Researcher: The target is a DUF7683 domain-containing protein from Streptomycetaceae, possibly a single domain of it.

Target sequence: MSSEDLGAVWVLQGFSKVDDFLRTEFPIGREQIMQLREVITPDADDPWMFDGYDVPIELWPAVDAILQCGPPDPGLDYQTGCYAAD

Starting nanobody, numbered sequentially along the chain: QVQLVESGGGLVQAGGSLRLSCAASGRDEDYLAEGWFRQAPGKEREFVAVVLTDDDMPDYAHSVKGRFTISRDNAKNTVYLQMNSLKPEDTAVYYCAVFALEDFDRFERYWGQGTQVTVSS

Folding the sequences together gives this model.
Amino acid sequence: MSSEDLGAVWVLQGFSKVDDFLRTEFPIGREQIMQLREVITPDADDPWMFDGYDVPIELWPAVDAILQCGPPDPGLDYQTGCYAAD
Amino acid sequence: QVQLVESGGGLVQAGGSLRLSCAASGRDEDYLAEGWFRQAPGKEREFVAVVLTDDDMPDYAHSVKGRFTISRDNAKNTVYLQMNSLKPEDTAVYYCAVFALEDFDRFERYWGQGTQVTVSS
């Protein structure tokens, strides 16, 4: 790995329904993204889920089975997200 | 602006092989991923192979796994797709793509113009 290459970091983000601020982040591993895309179905041109995708509560049992992230907080709206890290 | 130039397409008999190349030029960027997509007539564009640049981890569409191999040559800023055991259903326009960081949390997709691959039975 070159020191010039950036790494993708995927997260499950919880945003407050009241003020839309980010409240929680749970890490998603590379292998878990490969599993999660079978549940959430990203855009066809985004197989690595670099864009953010809503995680509706109806999918939570499948999402939790993959991520082992625990029960959802009813005060939060959840999305996947991705950012670059050194 | 990034420019992507594909090459290596053509007509080949079923069971044959082709190697596609995609050279990137124009602007130095840190790419998060590089890869290949294809579009057959009347179908949506589909992912073929993508590699994460930080650890060269490839991912393949189920229909091509075991037959196609993606690789990178960083010295030449080029990504390759080795296509073996070609089938008529592999017939498509193949597009090179890169996923680059535009801002801290924004990603852009850049596409080449495409190269035709036709597999005859």

Modeller: Every structure and binding outcome discussed here is computed rather than measured.

Researcher: The first step combines F99I and F107W in the binder's CDR3. Both phenylalanines rest on target Phe50, and Phe107 also touches target Cys82. What happens?

Modeller: Predicted binding is about the same, so the starting design remains the running best. Ile99 touches target Trp48 and Phe50, while Trp107 keeps Phe50 but loses Cys82. Contacts gained and lost across the interface may cancel out.

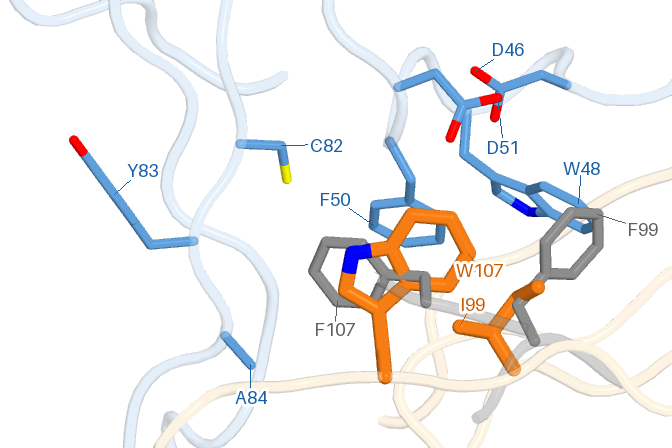
F99I and F107W near target Trp48, Phe50 and Cys82, with old side chains gray, new ones orange and target residues blue. In every panel, a dashed line is a polar contact in that particular model; the description keeps to bonds found in a majority of the models.

Researcher: What about F99I with F107H, replacing the same two rings on target Phe50?

Modeller: That is a predicted loss, and neither swap is kept. The binder cannot be placed reliably. Alongside Ile99, histidine fares worse than tryptophan, perhaps because shrinking both side chains leaves too little nonpolar surface.

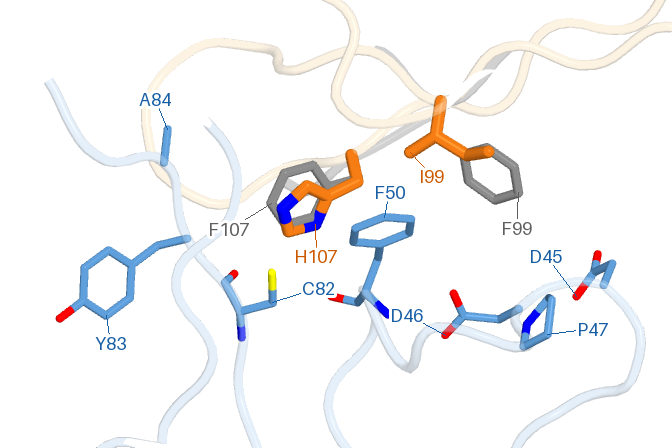
F99I and F107H near target Phe50 and Cys82.

Researcher: Next are A33M in CDR1 and F104R in CDR3. Ala33 touches target Phe50, while Phe104 only grazes target Tyr83 and Ala84.

Modeller: The modelled interface improves, and this becomes the running best. Met33 spans target Pro47, Trp48 and Phe50. Arg104 makes a backbone hydrogen bond with target Ala84 and a salt bridge with target Asp86. Broader packing, charge pairing or both could be responsible.

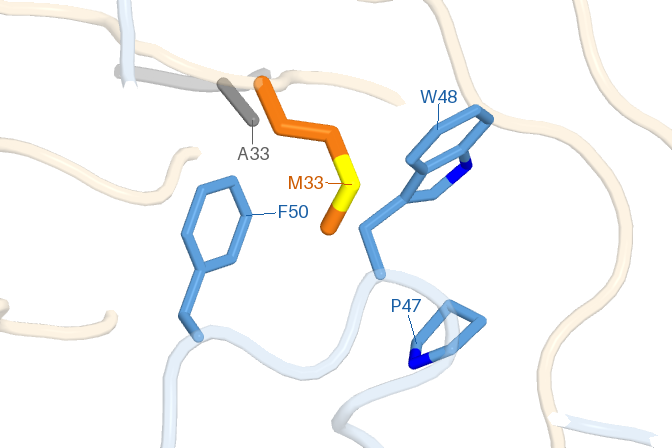
A33M beside target Pro47, Trp48 and Phe50.

Researcher: And D55V with R109S? Asp55 in CDR2 forms a salt bridge with target Arg30, and Arg109 in CDR3 pairs with target Asp46 and Asp51.

Modeller: This is expected to be a much weaker binder, and both swaps are dropped. No trustworthy pose emerges. Removing complementary charges from separate patches is a plausible cause, though their effects cannot be separated.

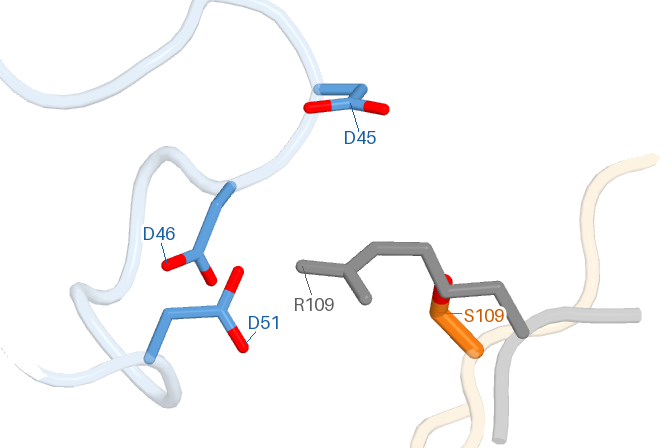
R109S near target Asp45, Asp46 and Asp51.

Researcher: Now comes a swap in each CDR: L32N, V50P and L101Y. Leu32 touches target Gly7 and Phe50, Val50 brushes target Trp48, and Leu101 sits against target Ala84.

Modeller: The modelled interface deteriorates, so the running best stands. The pose is too uncertain for contacts to explain why. Proline could strain the backbone, or the more polar side chains could fit poorly.

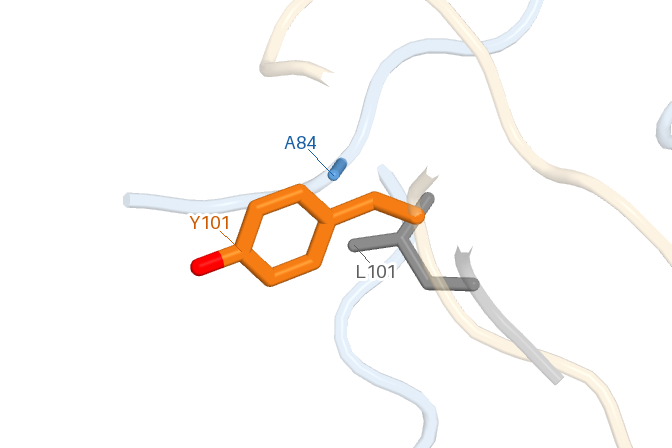
L101Y beside target Ala84.

Researcher: What does L101F do alone, replacing that leucine against target Ala84?

Modeller: It brings a predicted gain and is carried forward. Phe101 reaches target Ala8, Cys82, Tyr83 and Ala84, although binder Phe107 loses Cys82. The broad, flat ring probably covers these strand residues better than leucine does.

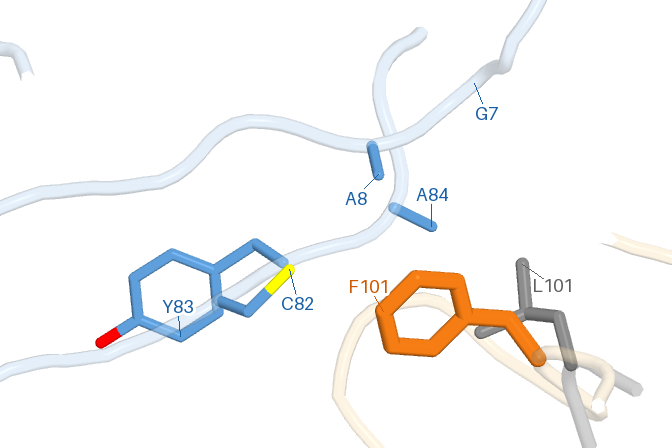
L101F among target Ala8, Cys82, Tyr83 and Ala84.

Researcher: How about D54A in CDR2? Asp54 touches target Asp5 and Leu6 and has a salt bridge to target Arg30.

Modeller: Expected binding hardly changes, and Asp54 stays. Ala54 retains only target Leu6. This bridge seems dispensable, possibly because binder Asp55 pairs with the same arginine.

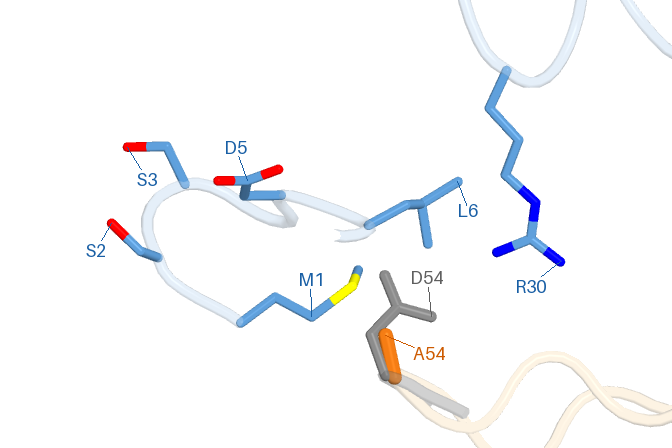
D54A near target Asp5, Leu6 and Arg30.

Researcher: Also in CDR2, M57F replaces a methionine that only skims target Arg30. What follows?

Modeller: The prediction is essentially level, so the swap is not adopted at this step. Phe57 lies against target Met34 and Trp48. A ring suits those neighbours chemically, but the added contacts bring no clear benefit.

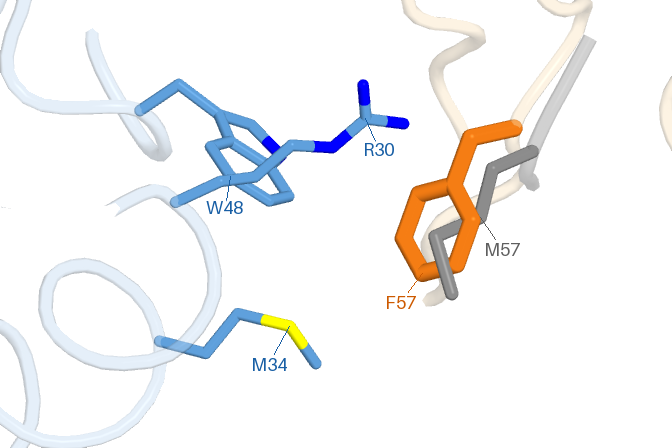
M57F near target Arg30, Met34 and Trp48.

Researcher: Next, F99W and F101L in CDR3. Phe99 rests on target Phe50, and Phe101 covers target Ala8, Cys82, Tyr83 and Ala84.

Modeller: The pair gives a predicted loss and is set aside. Trp99 still touches only target Phe50, while Leu101 keeps just target Ala84. Reversing the earlier gain at 101 probably costs something, and tryptophan may add to it.

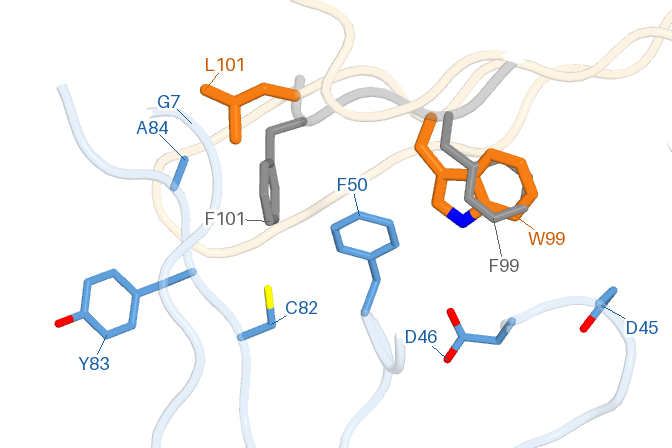
F99W and F101L near target Phe50, Cys82, Tyr83 and Ala84.

Researcher: What of D55Y and D59E in CDR2? Asp55 pairs with target Arg30. Asp59 pairs with target Arg37 and both touches and hydrogen-bonds to target Trp48.

Modeller: A weaker binder is expected, so both aspartates remain. The pose shifts, Tyr55 finds no steady partner, and Glu59 keeps only the hydrogen bond to target Trp48. Losing both bridges to the helical arginines is a likely cause. Even an unchanged charge does not guarantee the same contacts.

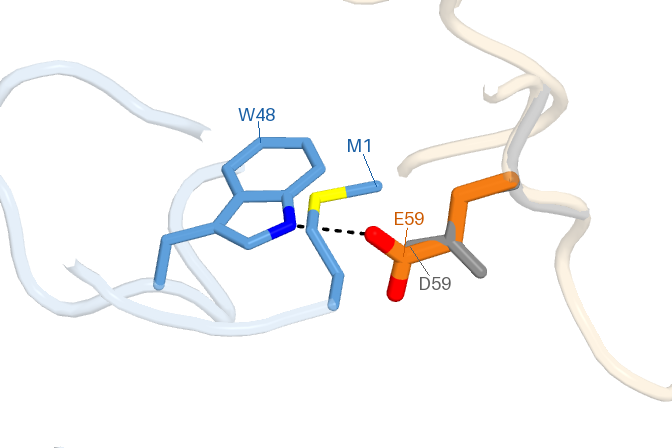
D59E near target Met1 and Trp48, with the old binder laid onto the new pose.

Researcher: This step combines M33E, M57F and F107H. Met33 spans target Pro47, Trp48 and Phe50, Met57 grazes target Arg30, and Phe107 touches target Phe50.

Modeller: Together they give a predicted gain, and all three enter the running best. Glu33 keeps target Phe50, Phe57 meets target Met34 and Trp48, and His107 hydrogen-bonds to target Asp51, which loses its bridge to binder Arg109. M57F alone is neutral and F107H fares poorly with F99I, so the benefit may depend on context. No single swap can take the credit.

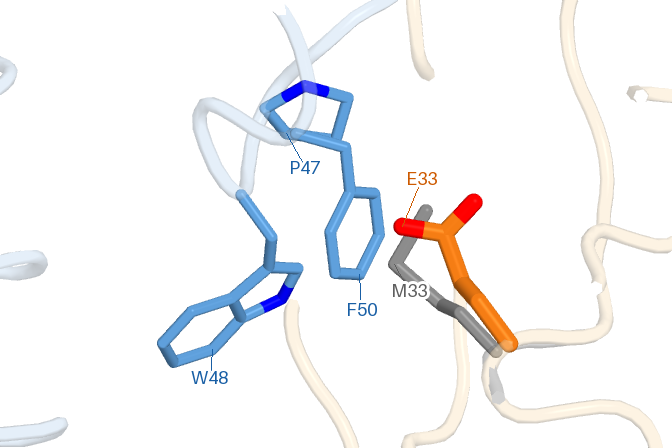
M33E beside target Pro47, Trp48 and Phe50.

Researcher: And L32I with R109P? Leu32 now touches target Gly7 and Ala8, while Arg109 makes only light contact with target Asp45, Asp46 and Phe50.

Modeller: The predicted loss is large, and neither is retained. There is no dependable pose to inspect. Proline may distort CDR3, and this is again a step that removes positive charge near the target's acidic loop, but isoleucine could contribute too.

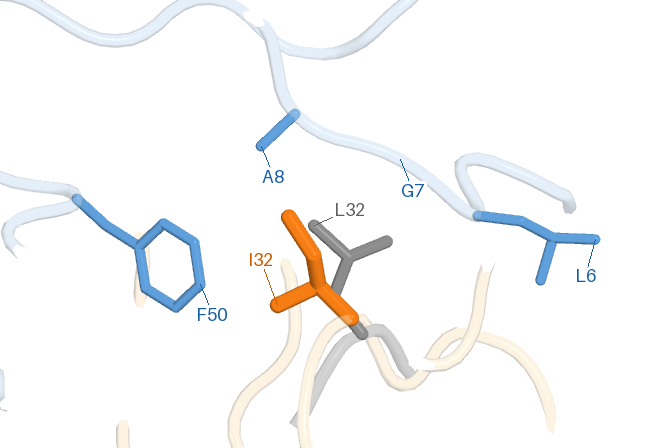
L32I near target Gly7, Ala8 and Phe50.

Researcher: L52K changes a CDR2 leucine lying against target Arg30 and Trp48. How does it fare?

Modeller: The modelled interface deteriorates sharply, so Leu52 stays. Lys52 touches target Trp10 and Trp48, while binder Phe57 loses target Met34 and binder Asp59 loses its hydrogen bond to Trp48. A positive charge is probably unwelcome between aromatic rings and an arginine.

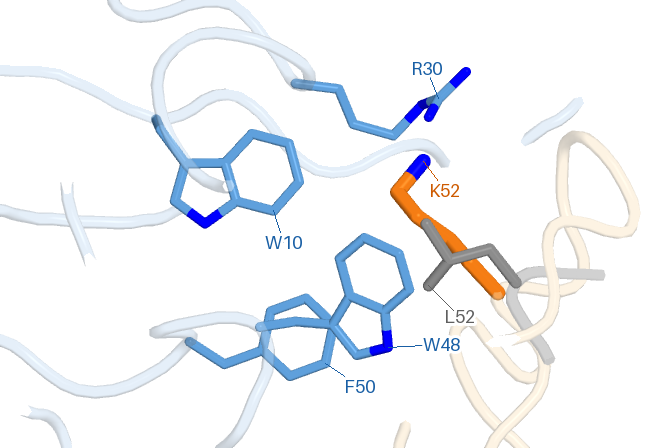
L52K among target Trp10, Arg30 and Trp48.

Researcher: Next are L32V in CDR1 and D105Y in CDR3. Leu32 contacts target Gly7 and Ala8, and Asp105 scarcely reaches target Tyr83.

Modeller: This is expected to be a stronger binder and becomes the running best. Val32 settles against target Phe50, and Tyr105 against target Tyr83. Either contact with an aromatic ring could explain the gain.

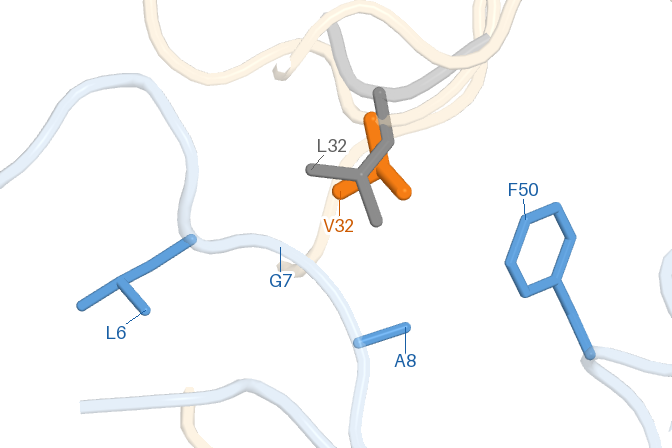
L32V near target Gly7, Ala8 and Phe50.

Researcher: What about D59W? Binder Asp59 has its salt bridge to target Arg37, plus packing and a hydrogen bond with target Trp48.

Modeller: The result is a predicted loss, leaving Asp59 in place. Trp59 touches target Met34, Arg37, Pro47 and Trp48 but makes neither polar interaction. Wider packing apparently cannot replace them.

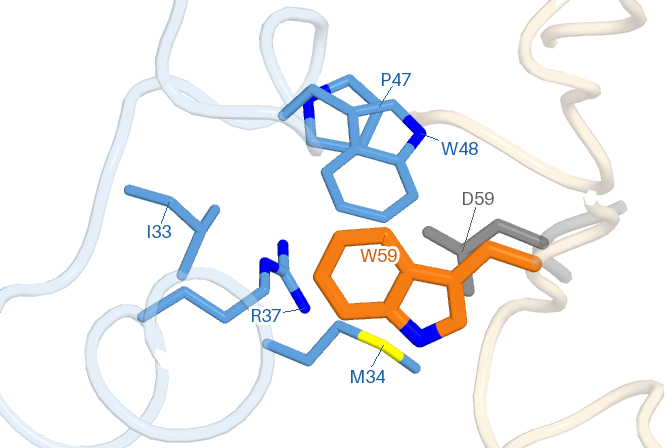
D59W among target Met34, Arg37, Pro47 and Trp48.

Researcher: And T53P with F101Y? Thr53 in CDR2 has no stable target contact, and Phe101 covers target Ala8, Cys82, Tyr83 and Ala84.

Modeller: A much weaker binder is expected, and the running best holds. Pro53 has no steady contact either. Tyr101 hydrogen-bonds to the backbone of target Cys82 and keeps its neighbours except Ala8, while binder Asp54 loses its bridge to target Arg30. These changes hardly explain so large a loss. Proline may distort CDR2, or the hydroxyl may be costly to bury.

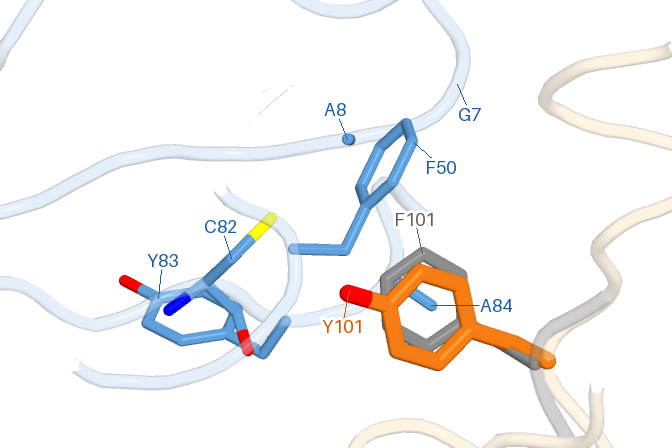
F101Y near target Ala8, Cys82, Tyr83 and Ala84.

Researcher: Which design is best overall?

Modeller: It carries L32V, A33E, M57F, L101F, F104R, D105Y and F107H. It is expected to be a much stronger binder than the start, and its interface is modelled with confidence.

Final sequence: QVQLVESGGGLVQAGGSLRLSCAASGRDEDYVEEGWFRQAPGKEREFVAVVLTDDDFPDYAHSVKGRFTISRDNAKNTVYLQMNSLKPEDTAVYYCAVFAFEDRYRHERYWGQGTQVTVSS

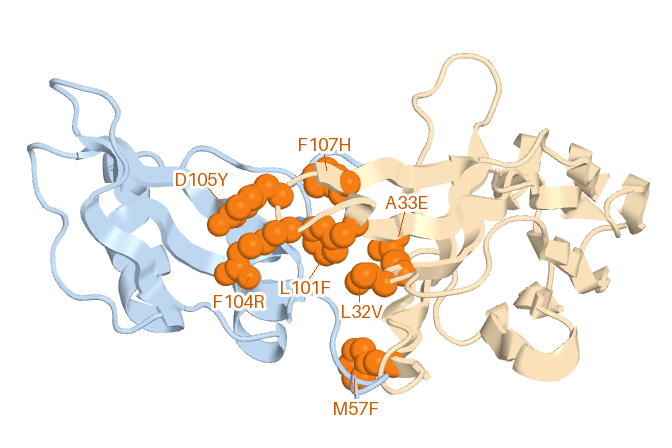
The whole final complex, with the target pale blue, the binder pale orange and side chains that differ from the start as orange spheres.

Researcher: So what does this target want from a binder?

Modeller: The predictions favor nonpolar cover for its aromatic residues, with matching polar groups around them. On the target strand containing Cys82, Tyr83 and Ala84, binder Phe101 is the one gain shown in isolation, and binder Arg104 and Tyr105 sit alongside it. Target Phe50 is met by binder Val32, Glu33 and Phe99. Target Trp48 favors a nonpolar leucine at binder position 52 and accepts phenylalanine at 57.

Near the target's arginines, the predictions favor aspartate at binder position 59, which links Arg37 and Trp48, and probably at 55, facing Arg30. Binder position 54 tolerates alanine. At the target's acidic loop, binder His107 hydrogen-bonds to Asp51 and binder Arg109 to the backbone of Asp45, with framework Phe37 and Phe47 resting against the same loop.

The clearest things to avoid are lysine at 52 and tryptophan at 59. The predictions also disfavor replacing Asp55 or Arg109, tyrosine at 101, and proline at 50, 53 or 109, though that evidence comes only from combined swaps.